Designing a minibinder for a bacterial glutaredoxin domain-containing protein

The target is a glutaredoxin domain-containing protein from bacteria, with this sequence: MEEHVLYFSSLCPDTKAFVEELQRQNISYREVDITASMANLKEFIRLRDDKPQFEGRKQWGLVGVPCLVTKTGQYIFEIGQLNGTSCEAVPVE

The starting binder: QISDDEFRELIARAFRLAQRLKAAGAKREEFYKKIEEFFDEFERENGGSDEVREVARVLKELFRSFWHKS

Backbone model:
């Protein structure tokens, strides 16, 4: 992948803290607000339907945003993965 | 199919519905039911294709989550 991609909804309050951490770490990404256009929502649905990383969220009735997909193909759903407070922490360049 | 303007209006209507229900003190079951009815109507109005059905399902999940988000 050539870039990080952030899937989010501007209506979701979880987005703010997630984005603030990305900015604190100076991480650049393409923004995909899934509630801003049908094209954006369809892009997310295709990803969500294709990738096993979303299976747990789908089983619990969670949409799966915010989600940063890194240019190395990693999926980050939680701020703890970004700031090292989770055992699944992912360094993002 | 649905234009970006029509989509944004749908989202705005759903968001206003969610806010009205919370302000009125709706219980979780009523909140969920009303959100599901809203997007079931959208699905019926737009032909019920697999694509429309999946969009409706994901949007239901999103708007139901707003019960927990305030």
């Amino acid at each position: 992948m050539e870039e990080h991609v952030l899937y989010f909804s501007s209506l979701c309050p979880d987005t703010k803290a997630f984005v603030e951490e990305l900015q604190r770490q100076n991480i650049s990404y393409r923004e995909v607000d899934i509630t801003a256009s049908m094209a954006n929502l369809k892009e997310f649905i295709r990803l969500r339907d294709d990738k096993p990383q979303f299976e747990g969220r789908k089983q619990w009735g969670l949409v799966g945003v915010p989600c940063l997909v890194t240019k190395t193909g990693q999926y980050i759903f939680e701020i703890g993965q970004l700031n090292g407070t989770s055992c699944e922490a992912v360094p993002v360049e | 199919q649905i234009s970006d303007d029509e989509f944004r209006e749908l989202i705005a209507r759903a968001f206003r519905l969610a806010q009205r229900l919370k302000a009125a003190g709706a219980k979780r079951e009523e909140f969920y039911k009303k959100i599901e009815e809203f997007f079931d109507e959208f699905e019926r109005e737009n032909g019920g294709s697999d694509e429309v059905r999946e969009v409706a399902r994901v949007l239901k999940e999103l708007f139901r989550s707003f019960w927990h988000k305030s």

All structures and outcomes here are computed predictions, and none has been measured.

Trial 1. Is binding predicted to get better or worse with the binder changes E54→L and F66→G? Result: Worse, most likely, so the starting design remains the incumbent, the best design so far. Both positions lie in the binder's helix 3. L54 keeps the glutamate's contact with target I45 and removes a negative charge near target D49. Glycine, however, cannot replace the F66 ring against target L11 and C12, and it tends to destabilise helices. That loss plausibly outweighs any electrostatic relief.

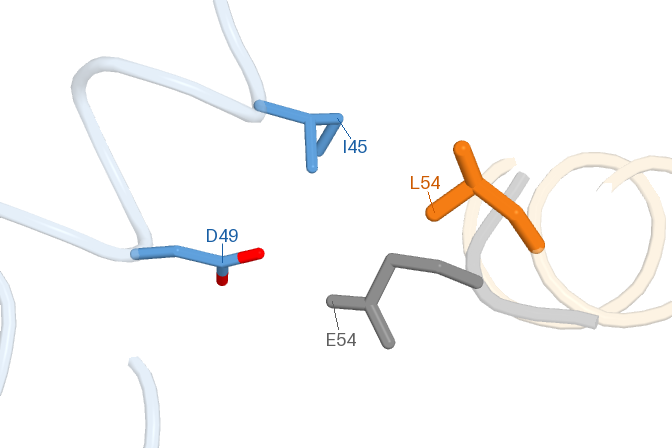
E54→L beside target I45 and D49, with the old side chain gray, the new one orange and target residues blue. Dashes in these pictures mark polar contacts in a single prediction; the text counts only contacts that most of the models share.

Trial 2. If the V58→W, K69→N variant were built, would it be expected to outbind the incumbent? Result: Probably not; it would fall short. In helix 3, valine touches only target I45, whereas tryptophan also reaches F44, R48 and V63. In the binder's tail, asparagine gives up the lysine's contact with target P13 and its salt bridge to D14. Either that loss or the bulk of W58 could be responsible.

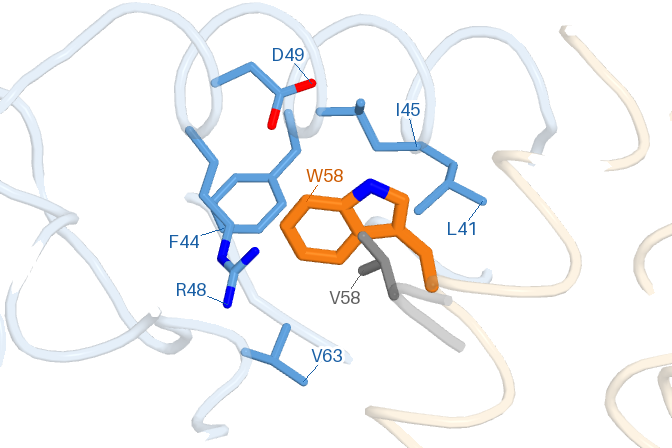
V58→W among target L41, F44, I45, R48 and V63.

Trial 3. Characterise the predicted outcome of R8→W with I11→Y. Result: Greatly impaired binding. Both changes put large rings on helix 1. W8 rests against target A36 but lacks the arginine's hydrogen bond to its backbone. Y11 keeps target T35 and loses L11, and binder K69 lets go of target P13 and D14. The rings may fit poorly enough to shift the whole binder.

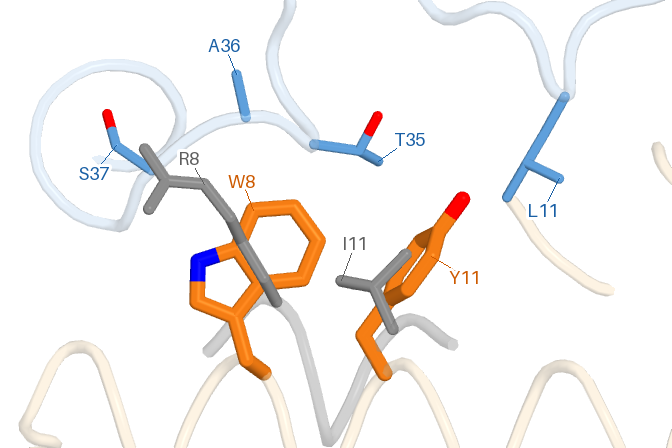
R8→W and I11→Y near target L11, T35, A36 and S37.

Trial 4. Does modelled binding survive V55→L and L59→I intact? Result: No, it weakens sharply. In helix 3, L55 keeps the valine's contacts with target M38 and L41 and adds K42, while I59 still meets L41. The contacts do not explain the drop. Isoleucine branches close to the backbone and might sit awkwardly here, but its effect is not isolated.

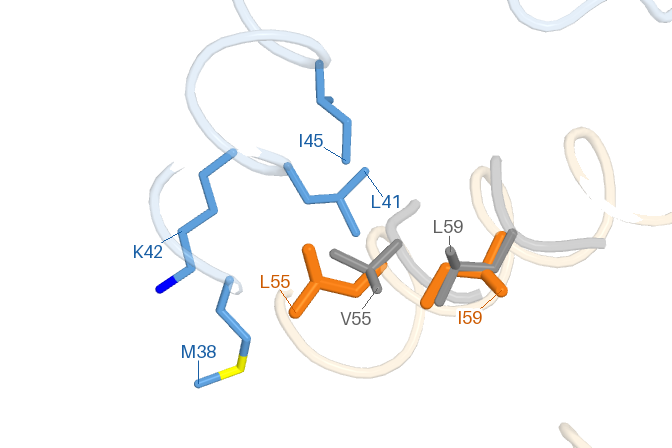
V55→L and L59→I facing target M38, L41, K42 and I45.

Trial 5. Do I2→V and R8→Q strengthen predicted binding? Result: Yes, and both are carried forward in a new incumbent. V2, in the opening loop, touches target M38 as isoleucine did. Q8 preserves the hydrogen bond from helix 1 to the backbone of target A36, a job that an amide can do without a charge. With the contacts unchanged, the source of the gain is unclear.

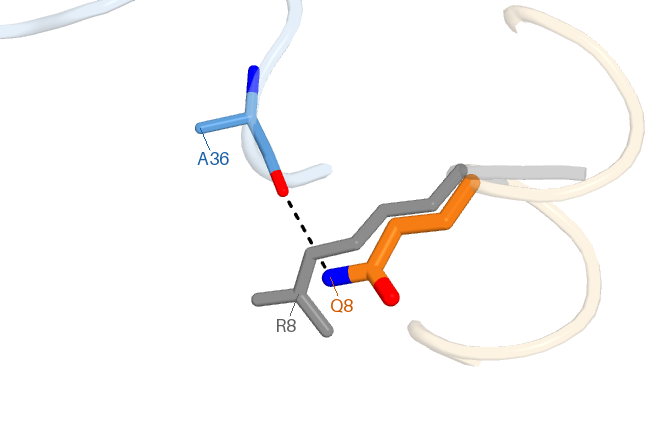
R8→Q next to target A36.

Trial 6. Should the V55→L, K69→S, S70→Q variant bind more tightly or more loosely than the incumbent? Result: Much more loosely, by prediction. This time L55 holds target L41 but loses M38. In the tail, S69 still touches target P13 but cannot form the salt bridge to D14, and position 70 stays uninvolved. Weakening two separate parts of the interface together may account for the large decline.

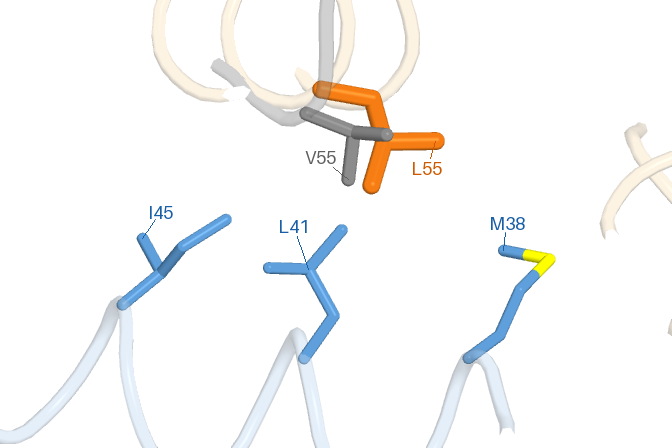
V55→L with target M38, L41 and I45.

Trial 7. Does predicted binding get better or worse with Q8→R, V55→I and L62→F? Result: Most likely neither, so the incumbent stays. In helix 3, binder L62 meets only target V63, while phenylalanine also spreads over S9, L11, C12 and T35. I55 retains target M38 and L41. R8 merely grazes target A36, without the hydrogen bond, and binder K69 leaves target P13. Gains and losses may cancel.

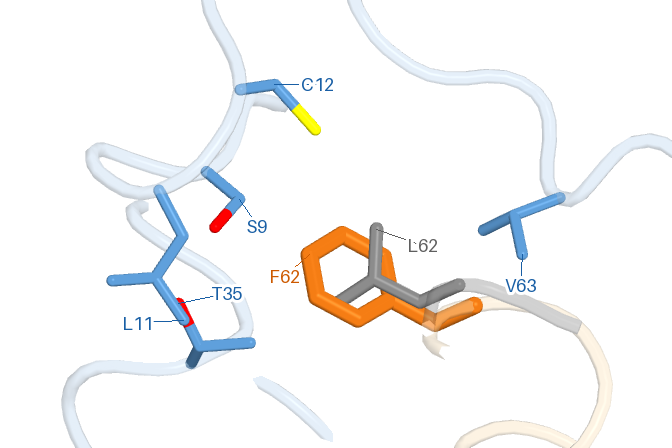
L62→F among target S9, L11, C12, T35 and V63.

Trial 8. Would a binder with F7→L, R57→K and V58→A be expected to beat the incumbent? Result: Probably not; it would fall far short. F7, in helix 1, lies across target T35 to M38 and reaches L41, but leucine keeps only S37 and M38. In helix 3, K57 disengages, ending both the arginine's salt bridge to target D49 and its unfavorable closeness to R48. A58 offers target I45 less surface. Shrinking two hydrophobic side chains probably leaves the interface underfilled.

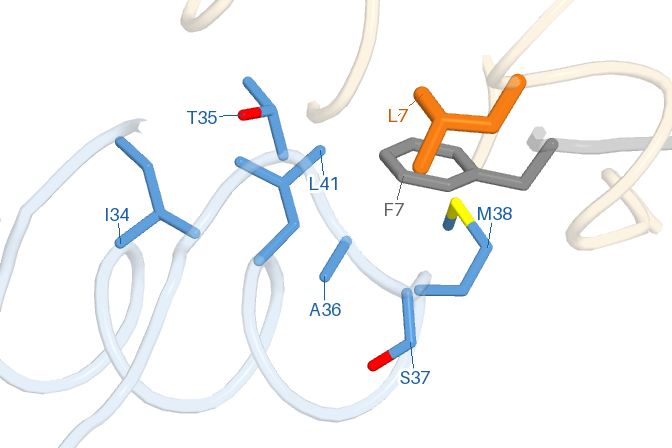
F7→L against target I34 through M38 and L41.

Trial 9. Characterise the computed outcome of E54→W with R57→W. Result: Impaired binding. W54 removes the repulsion with target D49 and covers M38, L41, K42 and I45. W57 trades its salt bridge to D49 for contact with target R48, L62 and V63. Yet binder E51 no longer lies snugly against target K42, and binder V55 loses L41. The new rings on helix 3 may displace useful contacts as they make their own.

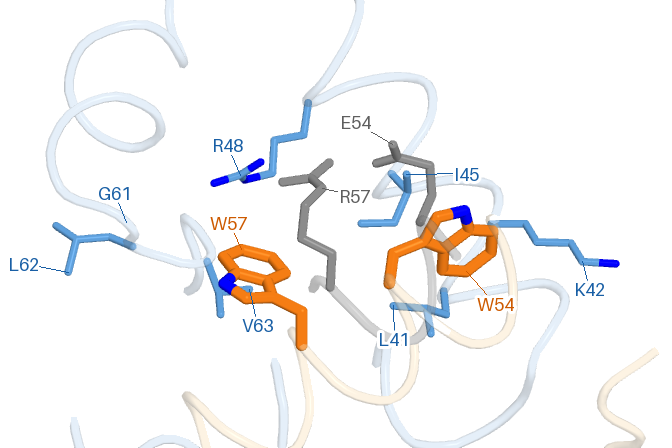
E54→W and R57→W near target L41, K42, I45, R48, L62 and V63.

Trial 10. Does predicted binding come through F7→Y and Q8→K intact? Result: No, it weakens. Y7 keeps most of the phenylalanine's contacts and adds a hydrogen bond to the backbone of target I34, but K8 loses the bond to A36. Across in helix 3, binder L59 and L62 slip off target L41 and V63, respectively. Accommodating the hydroxyl may disturb the fit, though lysine could equally be at fault.

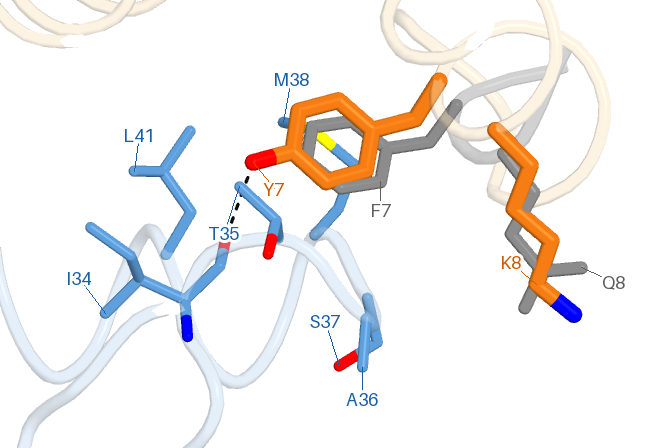
F7→Y and Q8→K beside target I34 through M38 and L41.

Trial 11. Do V58→L and E61→Q strengthen modelled binding? Result: No, it stays about the same, and neither is kept. L58 extends beyond target I45 to F44, R48 and V63. Q61, a turn further along helix 3, replaces the salt bridge to target R48 with a hydrogen bond, and binder R57 loses its bridge to D49. Either the extra packing compensates or these charge pairs contribute little.

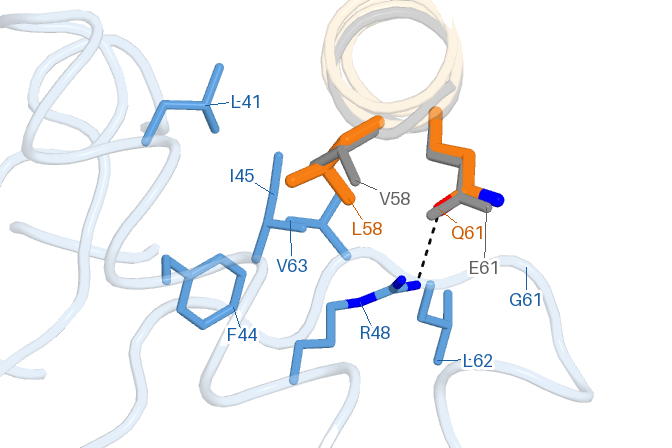
V58→L and E61→Q near target F44, I45, R48 and V63.

Trial 12. Is the D4→E, F15→H, E61→L variant predicted to bind more tightly or more loosely than the incumbent? Result: More tightly, and it becomes the incumbent with all three changes. In helix 1, D4 only brushes target S37 and M38. The longer E4 settles against both and hydrogen-bonds to the backbone of M38 and A39, where the start of a target helix suits a negative charge. H15 keeps the phenylalanine's contact with target L11. L61 exchanges the salt bridge to target R48 for contact with G61. The E4 bonds are an attractive explanation, but the credit cannot be divided.

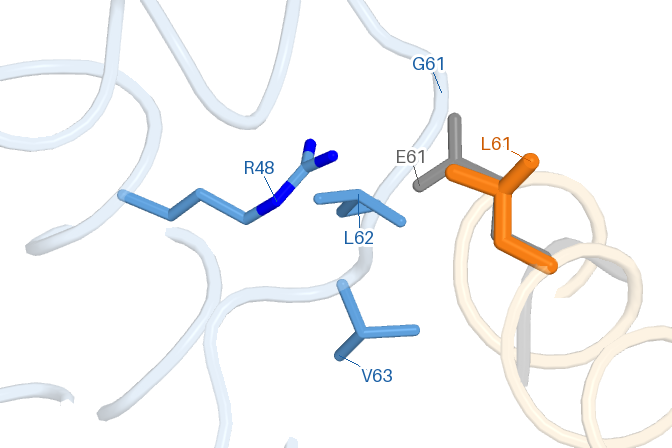
E61→L near target R48, G61, L62 and V63.

Trial 13. Is binding expected to get better or worse with L10→V and L62→F? Result: Most likely neither. Position 10, in helix 1, has no lasting contact with the target in either form. F62 gives up target V63 for S9, L11, C12 and T35, while binder K69 moves from target P13 to C12. The ring appears to fit without adding a net advantage.

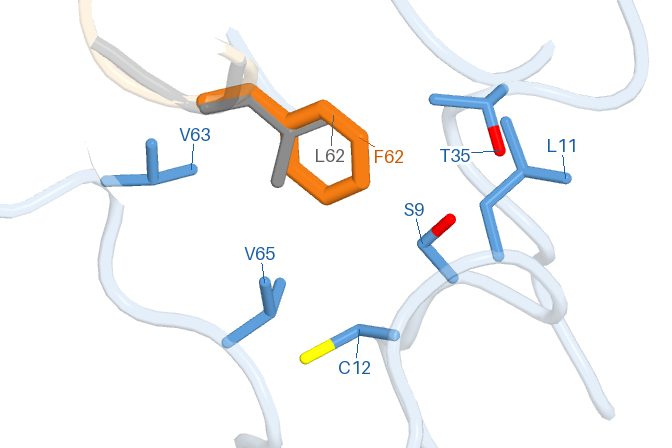
L62→F with target S9, L11, C12, T35, V63 and V65.

Trial 14. If built, would the L62→F, K69→S variant be expected to outbind the incumbent? Result: Probably not; they would be even. F62 makes the same exchange as in trial 13. S69 abandons target P13 and D14, salt bridge included. That bridge is therefore dispensable in this model, at least with F62 present, which cautions against blaming it alone for trials 2 and 6.

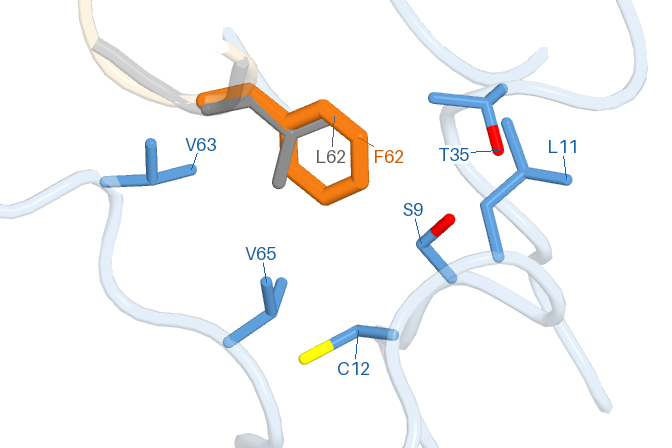
L62→F beside target S9, L11, C12, T35, V63 and V65.

Trial 15. Characterise the predicted outcome of V55→L, L62→F and S70→Q. Result: Essentially unchanged binding. L55 retains target M38 and L41, and Q70 remains away from the target. F62 keeps target V63 while adding S9, L11, C12 and T35, but binder F7 loses T35. The two rings may compete for that surface, limiting the value of the larger residue.

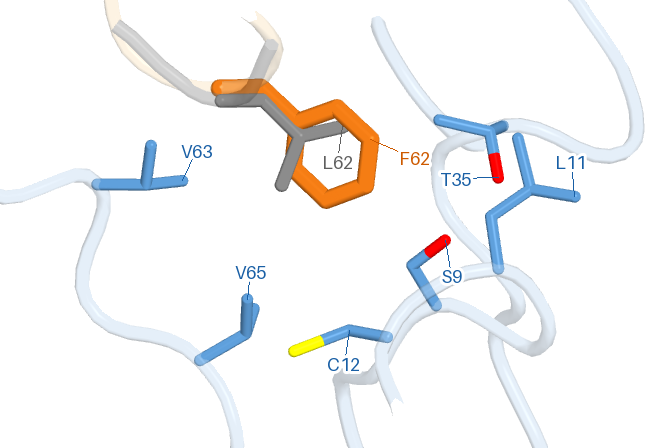
L62→F amid target S9, L11, C12, T35, V63 and V65.

Trial 16. Does modelled binding survive L61→Y, F63→N and F66→V intact? Result: No, it weakens greatly. Y61 touches target G61 just as leucine does. Further along helix 3, polar N63 loses target L11, and the small V66 loses C12 and scarcely reaches L11. Binder E4 also drops its bond to target A39. Stripping the aromatic cover from L11 and C12 is the likeliest cause, in line with trial 1.

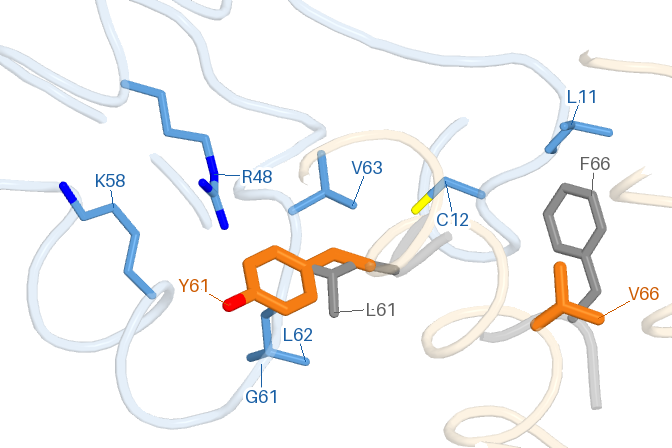
L61→Y and F66→V with target L11, C12, R48, G61 and V63.

Trial 17. Do E6→D and V55→L strengthen predicted binding? Result: No, it stays about the same, and the incumbent stands. Position 6, in helix 1, does not engage the target before or after. L55 meets target M38 and L41 as valine does. Leucine thus seems tolerable in this background, so the large drops in trials 4 and 6 may reflect the accompanying changes or the earlier backgrounds.

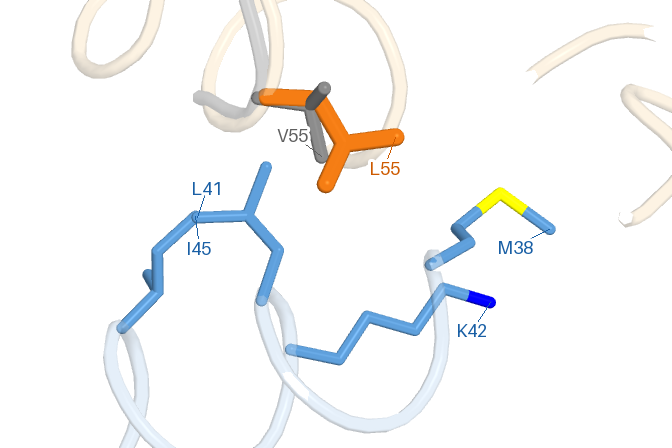
V55→L facing target M38, L41, K42 and I45.

Trial 18. Should the I11→H, L61→E variant bind more tightly or more loosely than the incumbent? Result: More loosely, by prediction. H11 keeps the isoleucine's contact with target T35, but binder H15 loses target L11 and binder L59 loses L41. E61 touches target G61 and V63 without recovering its former salt bridge to R48. A polar ring at 11 or an unpaired charge at 61 could each be costly.

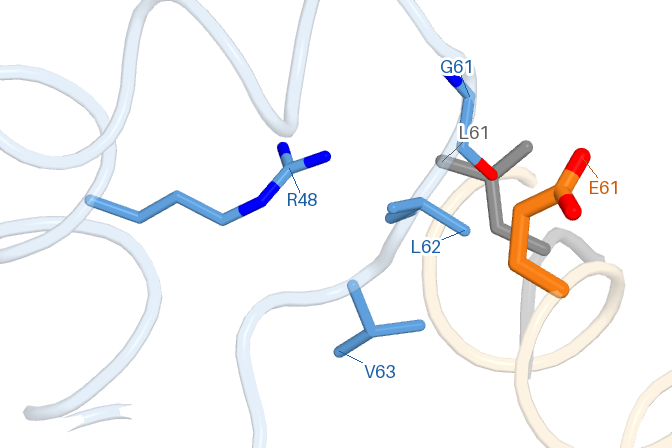
L61→E near target R48, G61, L62 and V63.

Trial 19. Does predicted binding get better or worse with L59→A, L61→P and K69→R? Result: Far worse, most likely. A59 is too short to reach target L41. P61 shifts from target G61 to V63 and, lacking a backbone NH, probably distorts helix 3. R69 keeps the salt bridge to target D14 while moving from P13 to C12. Binder E4 also loses its packing against target M38 and its bond to A39. The proline and the lost leucine are the main suspects.

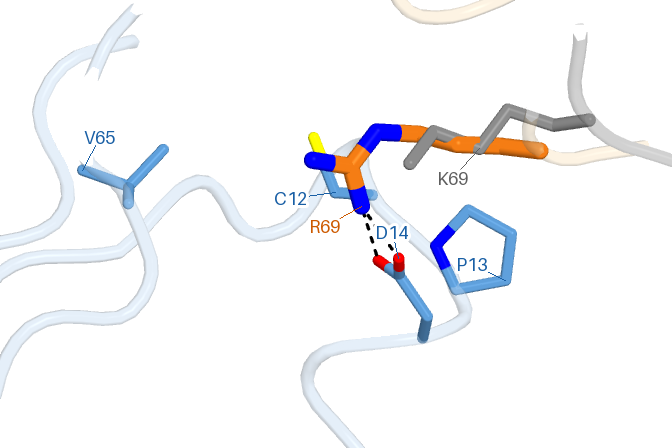
K69→R beside target C12, P13, D14 and V65.

The best design overall comes from trial 12. It carries I2→V, D4→E, R8→Q, F15→H and E61→L, has a confidently modelled interface, and is predicted to bind far better than the starting design.

Its sequence: QVSEDEFQELIARAHRLAQRLKAAGAKREEFYKKIEEFFDEFERENGGSDEVREVARVLKLLFRSFWHKS

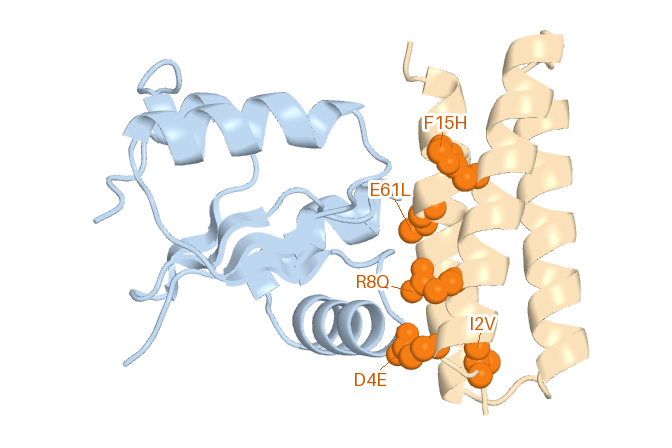
The final complex, with the target pale blue, the binder pale orange and side chains that differ from the start as orange spheres.

For this target, the predictions favor a hydrophobic core supplied by binder helices 1 and 3. Binder F7 spans target T35, S37, M38 and L41, with I11 alongside at T35. Medium-sized aliphatic residues at binder 55, 58, 59 and 62 cover target M38, L41, I45 and V63, while binder F63 and F66 cover target L11 and C12. Leucine at 55 and phenylalanine at 62 can be tolerated but show no clear advantage.

Around that core, the predictions favor side chains that hydrogen-bond to the target's backbone: glutamate at 4 for M38 and A39, and glutamine at 8 for A36. Histidine at 15 and leucine at 61 accompany the best result, though neither is tested alone. Binder E51 and K69 pair with target K42 and D14, but the D14 bridge can be spared in at least one setting, and the best design does without the bridge to R48.

The predictions disfavor variants that shrink binder 7, 59, 63 or 66, replace I11 with a ring, add tryptophans for broader contact, or put proline in helix 3. Since every trial combines changes, these are patterns across variants, and the cost of any single change remains uncertain.